# Mutating an antibody Fv against a Mos1 transposase HTH domain

The target is a Mos1 transposase HTH domain-containing protein from Coemansia.

Target sequence: MASTPEYEHAMKSHIRVLILACFGMQKTPTEAVEYINGLGIGVSTTYATVRQWYVRFEQGEFDLTDHHKTAEAS

Starting Fv, with each chain numbered sequentially: VH: QVQLVQSGAEVKKPGASVKVSCKASGYTFTKYITNWVRQATGQGLEWMGGMVAVFDSAGYAQKFQGRVTMTTNTAISTAYMELSSLRSEDTAVYYCVRGFDLFDSDTDEDYIDPWGQGTLVTVSS VL: QSVLTQPPSASGTPGQRVTISCSGSSSNIGALIVSWYQQLPGTAPKLLIYSNNKRPSGVPDRFSGSKSGTSASLAIGGLQSEDEADYYCAAGEDGSPIGVVFGGGTRLTVL

The two are predicted to dock like this:
Amino acid sequence: MASTPEYEHAMKSHIRVLILACFGMQKTPTEAVEYINGLGIGVSTTYATVRQWYVRFEQGEFDLTDHHKTAEAS
Amino acid sequence: QVQLVQSGAEVKKPGASVKVSCKASGYTFTKYITNWVRQATGQGLEWMGGMVAVFDSAGYAQKFQGRVTMTTNTAISTAYMELSSLRSEDTAVYYCVRGFDLFDSDTDEDYIDPWGQGTLVTVSS
Amino acid sequence: QSVLTQPPSASGTPGQRVTISCSGSSSNIGALIVSWYQQLPGTAPKLLIYSNNKRPSGVPDRFSGSKSGTSASLAIGGLQSEDEADYYCAAGEDGSPIGVVFGGGTRLTVL
């Protein structure tokens, strides 16, 4: 069964909260990937995704939404 | 097309500083990390640091901490790398390289592409 | 300090298959999502393989990448004289989210 856009958006939001939690626990990106993928709850992430979020979190940017896709006005 | 064009070759004396520019085109400059990598003659590639233009923030390799400054001018999509207190062992080709898109959330791709053409910096007395 | 180890040289004859290894030097680089770069003499490096095993458009399918644990491998099948180049692996640095670590490079000679 193909997932709906609403379900996919919710799952992204849940995974991002898990990544933020791992950042707060001071896990490295590798440890975060292992932790999240090891939860056994049907979620997964990648090193690339975690690394991207960690760069933002290190700058104090904790907004988990997609409205930051572009920082420069076109 | 996506491209990075760097400033021309430089010849410097020991103790001087050099500032290399890197102009980006064909993409939204502030969305991406810009990396600086150098290569001494006959040697391997060495990451120097990366610049996060939207946050006006850079991270530097420990070896270069204190001698390197990375800045940007976002109005003209240009990154700069300045290396001070030059020594002969700083003779190298210096590359700028586009890093990952900081705001393309949840991508599973992590690589550096494209590379600038390189800027030869020669340090000699 | 993270180090990626490559053999300094490799060689083969036209038509052979050659592999180039890239291994981590510590367990904290286990997030070895590897990219490979080809550097022809006198030129800037060029992206050859990304995300461990994916090829950008324009890279022949005789180039392939793989990863197992903290080690990665670049394979070049059907070796050709134009494959003579330096090859570098690269990965993110787990202790610094912006950081990039390169292998020492492998000079491939086609005999």
């Amino acid at each position: 069964m193909a997932s709906t856009p609403e379900y996919e958006h919710a799952m992204k939001s849940h995974i991002r909260v898990l990544i933020l939690a791992c950042f707060g626990m001071q896990k490295t990106p590798t440890e975060a990937v292992e932790y999240i993928n090891g939860l056994g709850i049907g979620v997964s992430t990648t090193y690339a995704t975690v690394r991207q979020w960690y760069v933002r979190f290190e700058q104090g940017e904790f907004d988990l939404t997609d409205h930051h896709k572009t920082a420069e006005a076109s | 097309q996506v491209q990075l064009v760097q400033s021309g070759a430089e010849v410097k004396k020991p103790g001087a500083s050099v500032k290399v520019s890197c102009k980006a085109s064909g993409y939204t400059f502030t969305k991406y990390i810009t990396n600086w990598v150098r290569q001494a003659t006959g040697q391997g590639l060495e990451w120097m640091g990366g610049m996060v233009a939207v946050f006006d923030s850079a991270g530097y390799a420990q070896k270069f901490q204190g001698r390197v400054t990375m800045t940007t001018n976002t109005a003209i999509s240009t990154a700069y790398m300045e290396l001070s207190s030059l020594r002969s062992e700083d003779t190298a080709v210096y590359y700028c390289v586009r890093g990952f898109d900081l705001f393309d959330s949840d991508t599973d791709e992590d690589y550096i592409d494209p590379w600038g053409q390189g800027t030869l910096v020669t340090v000699s007395s | 300090q993270s180090v990626l180890t490559q053999p300094p040289s490799a060689s083969g004859t036209p038509g052979q298959r050659v592999t180039i290894s890239c291994s981590g030097s510590s367990s904290n680089i286990g997030a070895l999502i590897v990219s490979w770069y080809q550097q022809l003499p006198g030129t800037a490096p060029k992206l050859l393989i990304y995300s461990n095993n994916k090829r950008p458009s324009g890279v022949p399918d005789r180039f392939s990448g793989s990863k197992s644990g903290t080690s990665a491998s670049l394979a070049i099948g059907g070796l050709q004289s134009e494959d003579e180049a330096d090859y570098y692996c690269a990965a993110g640095e787990d202790g610094s989210p912006i950081g990039v670590v390169f292998g020492g490079g492998t000079r491939l000679t086609v005999l």

All structures and binding outcomes here are computed predictions, not measurements.

## Mutant 1

Heavy-chain Ser105, which packs against target Trp53, changes to Gly. Light-chain Glu93, which grazes target Tyr47, changes to Asp.

Against the starting design, the mutant is predicted to be a better binder, and it becomes the working design. The backbones of heavy-chain Gly105 and Asp104 now hydrogen-bond to target Gln52, and that of light-chain Gly92 to target Tyr47, which Asp93 still only grazes. Glycine may let CDR-H3 settle closer, but neither mutation can be credited alone.

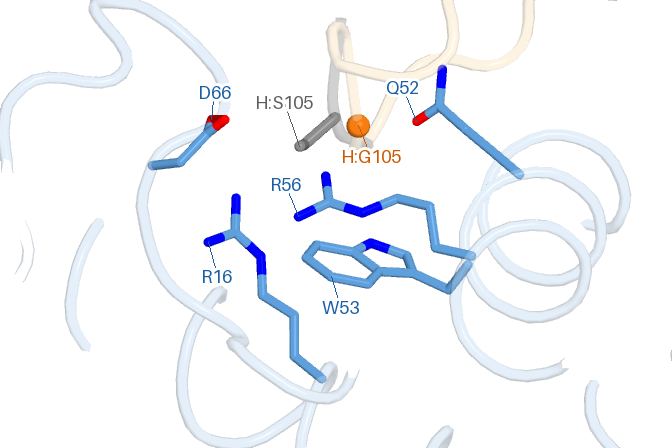
Heavy-chain Ser105 to Gly near target Gln52 and Trp53, with the old side chain gray, the new orange and target residues blue. Throughout, dashed lines are the polar contacts of just the one model drawn; the discussion ignores those that don't recur across predictions.

## Mutant 2

Heavy-chain Asp106, which touches target Lys12 and forms a salt bridge with Arg16, changes to Ser. Light-chain Ile33, resting on target Tyr47 and Ala48, changes to Ala.

This variant is expected to bind worse and is set aside. Neither new residue keeps a steady contact, and backbone hydrogen bonds to target Thr49 and Tyr47 disappear. The lost charge, the lost packing or both could be responsible.

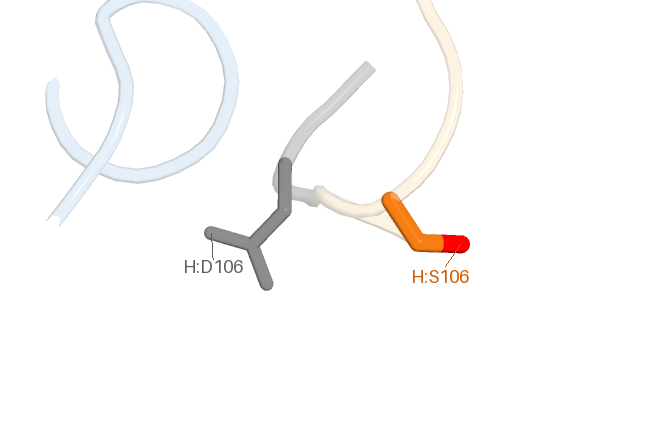
Heavy-chain Asp106 to Ser, with the old binder laid onto the new pose and no target residue near enough to draw.

## Mutant 3

Light-chain Ile33, the partner of target Tyr47 and Ala48, now changes to Gly on its own.

Predicted binding deteriorates, so isoleucine stays. Gly33 makes no lasting contact, and light-chain Gly92 loses its hydrogen bond to target Tyr47. The branched side chain probably both covers this hydrophobic patch and steadies the neighboring loop.

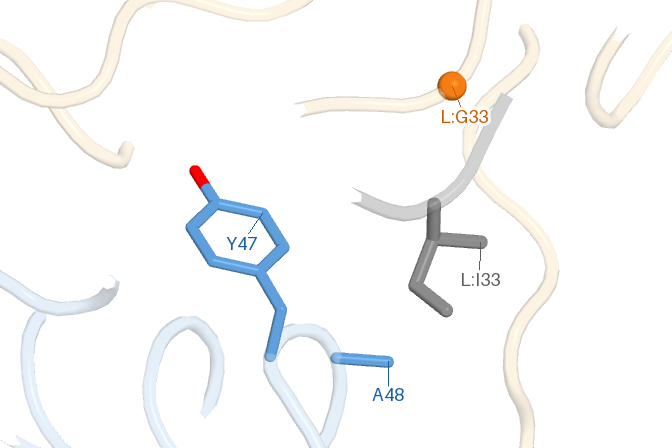
Light-chain Ile33 to Gly beside target Tyr47 and Ala48.

## Mutant 4

Heavy-chain Asp101, whose backbone hydrogen-bonds to target Gln52, changes to Gly. Light-chain Asp93, at the edge of target Tyr47, changes to Leu.

In the model, the pair appears to compromise binding severely and is dropped. No reliable pose emerges, so contacts cannot explain the result. Either aspartate may help to shape its loop.

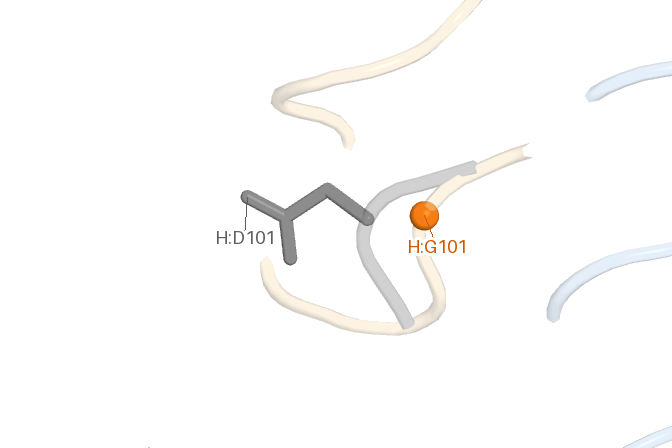
Heavy-chain Asp101 to Gly, with no target residue near enough to draw.

## Mutant 5

Heavy-chain Phe55, in CDR-H2, lies against target Gln59 and Glu61. It changes to His.

Against the working design, the mutation is predicted to give a better binder, and it is carried forward. His55 keeps the packing on target Gln59 and hydrogen-bonds to Glu61. Imidazole likely suits this polar patch because it is a flat ring that can also donate a hydrogen bond.

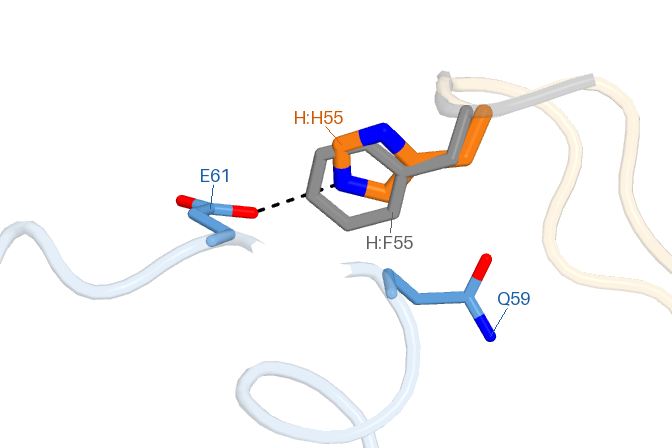
Heavy-chain Phe55 to His beside target Gln59 and Glu61.

## Mutant 6

Light-chain Asp94, in CDR-L3, hydrogen-bonds to target Thr28 and to both the side chain and backbone of Thr30. It changes to His.

This variant is expected to bind far worse and is discarded. The model cannot place it with confidence. A small carboxylate is well suited to accepting hydrogen bonds at the start of a helix, where Thr30 sits, and a ring probably cannot match that geometry.

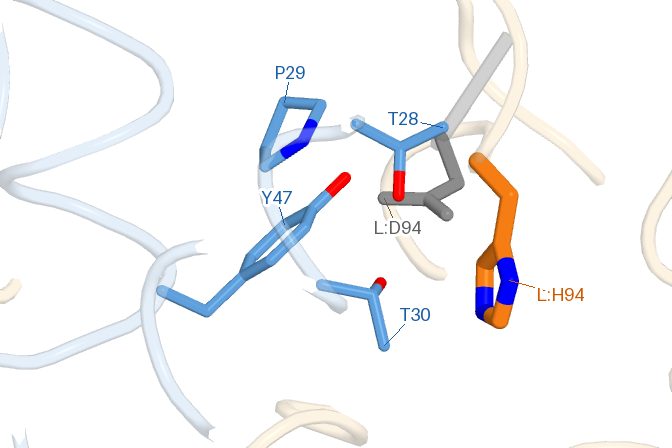
Light-chain Asp94 to His near target Thr28, Pro29, Thr30 and Tyr47.

## Mutant 7

Heavy-chain Leu102, packed against target Val55 and Arg56, changes to Glu. Light-chain Leu32, against target Tyr47, changes to Phe.

Predicted binding deteriorates sharply, with no dependable pose, and both leucines stay. A charge beside target Val55 may be costly, or the larger ring may crowd Tyr47. This mutant cannot separate the two.

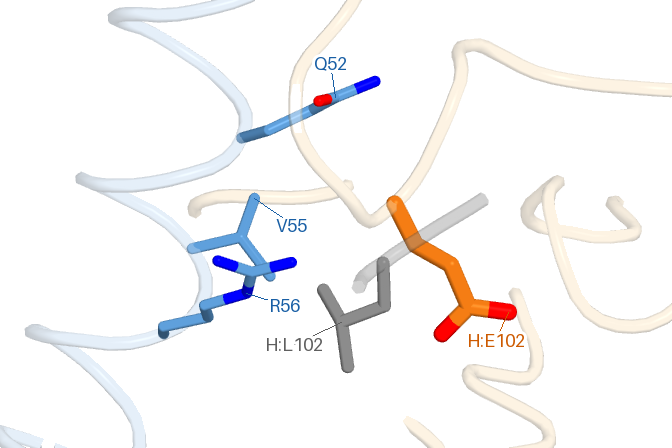
Heavy-chain Leu102 to Glu near target Gln52, Val55 and Arg56.

## Mutant 8

Heavy-chain Phe100, lying across target Arg51, Gln52 and Val55, changes to Tyr. Heavy-chain Phe103, here against target Arg56 and His67, changes to Asn.

The computation suggests that the pair greatly weakens binding, and it is not kept. Tyr100 loses target Val55, Asn103 packs only on target His68, and heavy-chain Leu102 slips off target Arg56. Making this hydrophobic stretch more polar seems to loosen it from the helix, though either mutation could dominate.

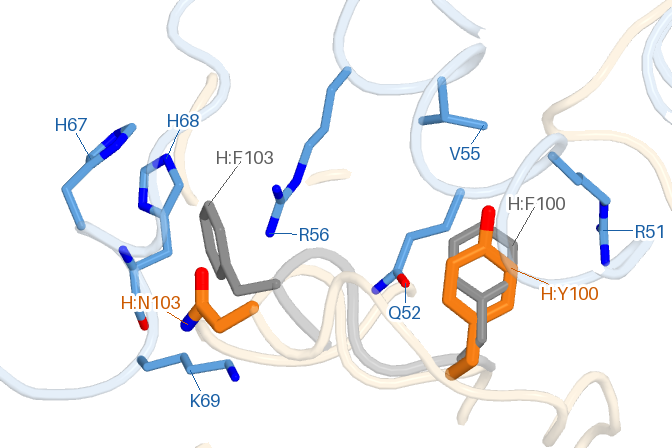
Heavy-chain Phe100 to Tyr and Phe103 to Asn near target Arg51, Gln52, Val55, Arg56 and His68.

## Mutant 9

Heavy-chain Asp106, which in the current model packs against and pairs with target Lys12, changes to Glu.

Against the working design, the mutation is predicted to yield a better binder, and it is adopted. Glu106 still touches target Lys12 but makes its salt bridge with Arg16. Heavy-chain Phe103 and Thr107 gain packing on target His68 and Ala48, respectively. The extra methylene may let the charge reach this basic patch while the loop sits more comfortably.

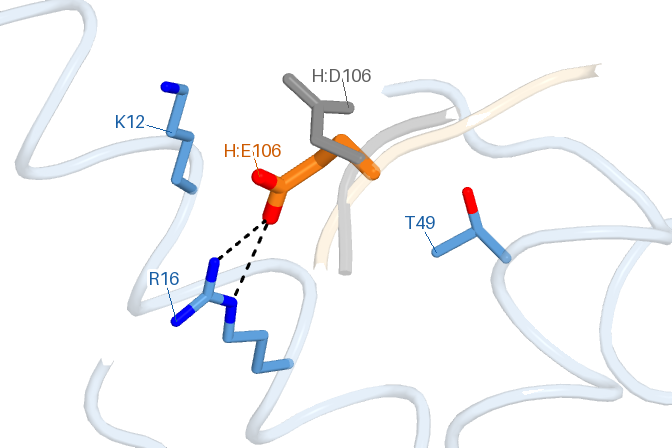
Heavy-chain Asp106 to Glu near target Lys12, Arg16 and Thr49.

## Mutant 10

Heavy-chain Asp110 packs on target Ala48 and Arg51 and forms a salt bridge with the arginine. It changes to Trp.

This variant is expected to bind worse, so aspartate remains. Trp110 still touches target Arg51, but the salt bridge, the Ala48 contact and the backbone hydrogen bond from light-chain Ile98 to that arginine are gone. New contacts elsewhere with target Gln59 and Tyr47 apparently do not make up for the missing charge partner.

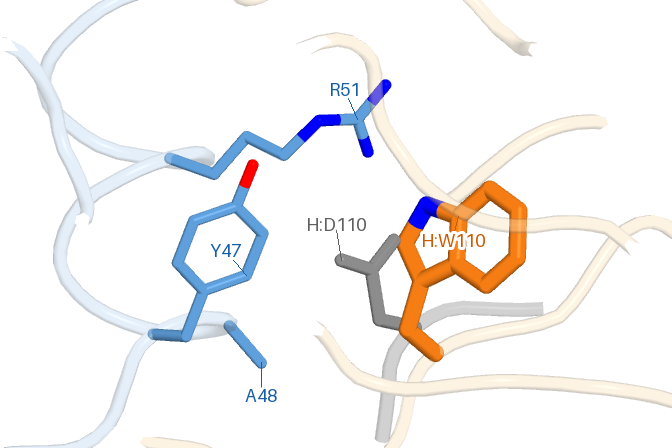
Heavy-chain Asp110 to Trp near target Tyr47, Ala48 and Arg51.

## Mutant 11

Heavy-chain Glu106, which touches target Lys12 and pairs with Arg16, changes to Tyr.

Modelled binding deteriorates, and glutamate is retained. Tyr106 leaves the basic patch and only brushes target Thr46, Thr49 and Gln52, while heavy-chain Asp104 loses its backbone hydrogen bond to target Gln52. This position seems to need negative charge as well as reach.

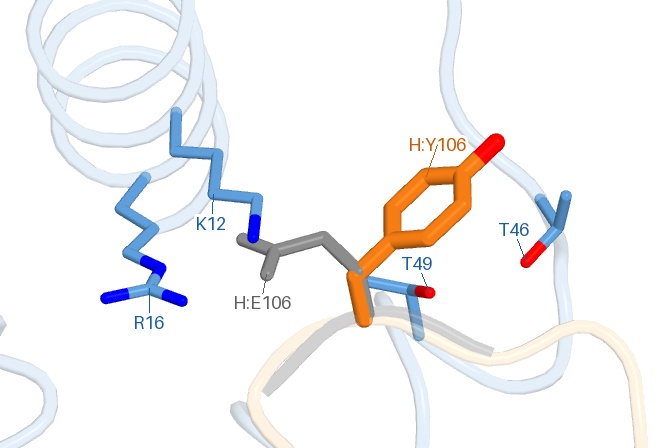
Heavy-chain Glu106 to Tyr near target Lys12, Arg16, Thr46 and Thr49.

## Mutant 12

Light-chain Asp94, hydrogen-bonded to target Thr28 and Thr30, changes to Glu. Light-chain Pro97, which packs on target Tyr54 and Glu58 and hydrogen-bonds through its backbone to Arg51, changes to Leu.

In the prediction, the pair appears to compromise binding badly and is rejected. Glu94 holds only the side chain of target Thr30. Leu97 keeps its backbone bond and touches more of the target, adding Pro29 and Val55, but several heavy-chain contacts lapse. The longer acid or the loss of proline's rigidity may shift the whole fit.

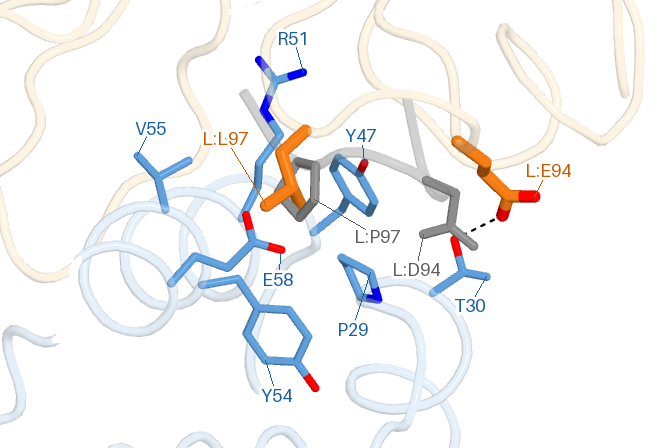
Light-chain Asp94 to Glu and Pro97 to Leu near target Pro29, Thr30, Arg51, Tyr54 and Glu58.

## Mutant 13

Heavy-chain Phe103, packed against target Arg56 and His68, changes to Tyr.

Against the working design, the mutation is predicted to leave binding essentially unchanged, and it is not adopted. Tyr103 keeps target Arg56, reaches Lys69, and hydrogen-bonds to Glu61 and, through its backbone, to His68. These polar contacts may only repay the cost of taking the hydroxyl out of water.

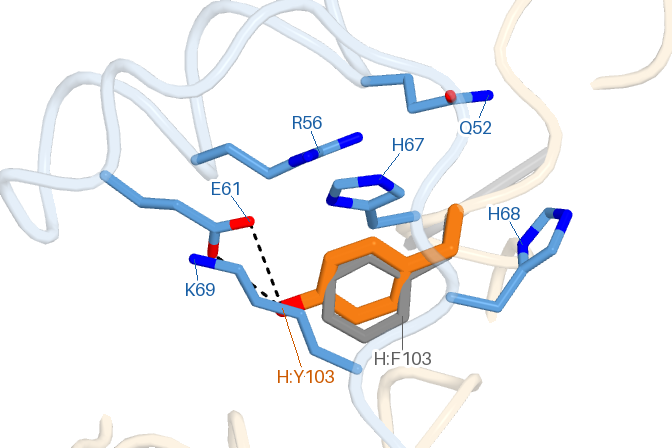
Heavy-chain Phe103 to Tyr near target Arg56, Glu61, His68 and Lys69.

## Mutant 14

Light-chain Asp94, the hydrogen-bond partner of target Thr28 and Thr30, changes to Phe.

This variant is expected to bind far worse, and no trustworthy pose is found. Phenylalanine is bulky and has no polar group to offer the threonines. As with histidine and glutamate, the likely problem is the loss of aspartate's compact fit, so Asp94 stays.

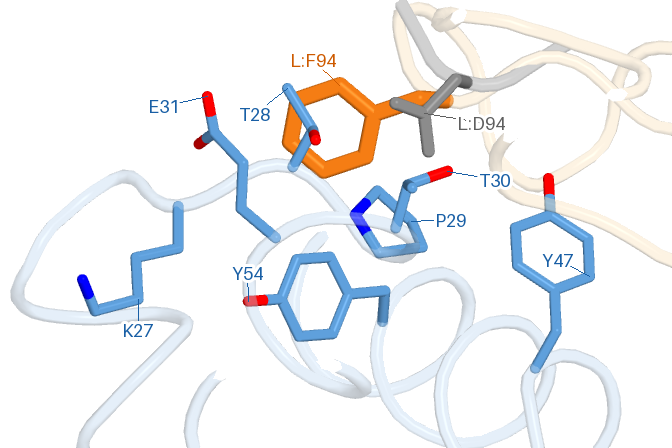
Light-chain Asp94 to Phe, laid onto the earlier design's pose, near target Thr28, Pro29, Thr30 and Tyr47.

## Mutant 15

Heavy-chain Asp110, which touches target Ala48 and pairs with Arg51, changes to Glu. Light-chain Gly92, whose backbone hydrogen-bonds to target Tyr47, changes to Leu.

Predicted binding deteriorates steeply, and neither mutation is kept. Without a credible pose the cause is uncertain. Glutamate preserves the charge, whereas leucine adds bulk where the backbone approaches the target, making it the likelier cause.

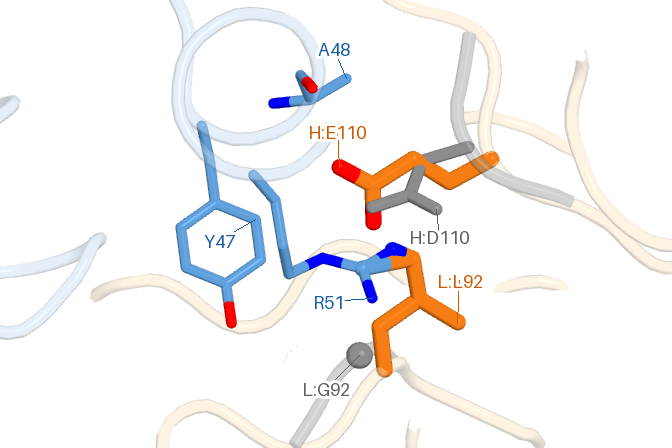
Heavy-chain Asp110 to Glu and light-chain Gly92 to Leu near target Tyr47, Ala48 and Arg51.

## Mutant 16

Heavy-chain Asp110, the partner of target Arg51, again changes to Glu. Light-chain Asn28, which packs on target Thr30 and hydrogen-bonds to Glu34, changes to Tyr.

In the model, the pair appears neutral for binding, and the working design stands. Glu110 keeps the salt bridge and packing and adds target Tyr47, while Tyr28 merely skims target Thr30. Opposing effects could cancel, but glutamate seems tolerated, which points further to light-chain Leu92 as the problem in mutant 15.

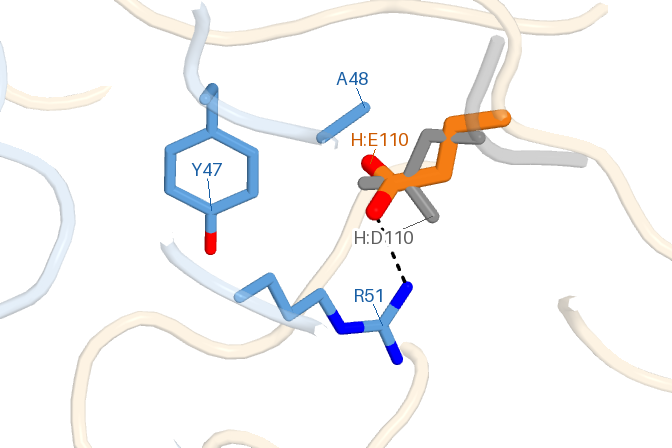
Heavy-chain Asp110 to Glu near target Tyr47, Ala48 and Arg51.

## Mutant 17

Heavy-chain Ser57, hydrogen-bonded to target Gln59, changes to Asp. Light-chain Val100, in faint contact with target Arg51, changes to Tyr.

Against the working design, the pair is predicted to give a poorer binder and is set aside. Asp57 touches target Gln59 without the hydrogen bond, and heavy-chain His55 loses its packing on target Glu61. Tyr100 remains marginal. An acid may be unwelcome near target Glu58 and Glu61, though the tyrosine could also contribute.

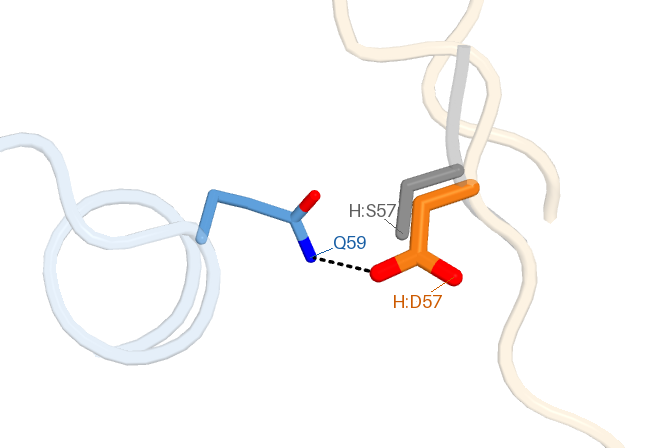
Heavy-chain Ser57 to Asp beside target Gln59.

## What the predictions favor

The best design is mutant 9, carrying heavy-chain Phe55 to His, Ser105 to Gly and Asp106 to Glu, and light-chain Glu93 to Asp. It is predicted to bind far better than the starting design, with moderate confidence in the modelled interface.

Final sequence: VH: QVQLVQSGAEVKKPGASVKVSCKASGYTFTKYITNWVRQATGQGLEWMGGMVAVHDSAGYAQKFQGRVTMTTNTAISTAYMELSSLRSEDTAVYYCVRGFDLFDGETDEDYIDPWGQGTLVTVSS VL: QSVLTQPPSASGTPGQRVTISCSGSSSNIGALIVSWYQQLPGTAPKLLIYSNNKRPSGVPDRFSGSKSGTSASLAIGGLQSEDEADYYCAAGDDGSPIGVVFGGGTRLTVL

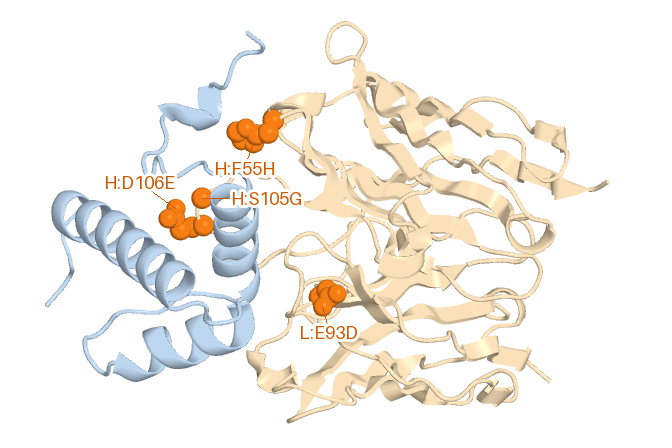
The final complex, with the target pale blue, the binder pale orange and side chains that differ from the start as orange spheres.

The predictions favor acids facing the target's basic residues: Glu at heavy-chain 106 for Lys12 and Arg16, and Asp or probably Glu at heavy-chain 110 for Arg51. Light-chain 94 prefers Asp specifically, for target Thr28 and Thr30. Aromatic replacements fare worse at all three positions.

They also favor hydrophobic cover, with light-chain Ile33 on target Tyr47 and Ala48, and His at heavy-chain 55 as a hydrogen-bonding ring for target Glu61. Paired mutations suggest, less firmly, keeping heavy-chain Phe100, Leu102 and an aromatic residue at 103 along target Arg51 to Arg56. They likewise support Gly at heavy-chain 105 and light-chain 92, where the backbone itself meets the target.

The changes to avoid are those that remove a charge partner, trim away hydrophobic packing or add bulk at a close backbone approach. Extra contacts alone do not ensure better predicted binding.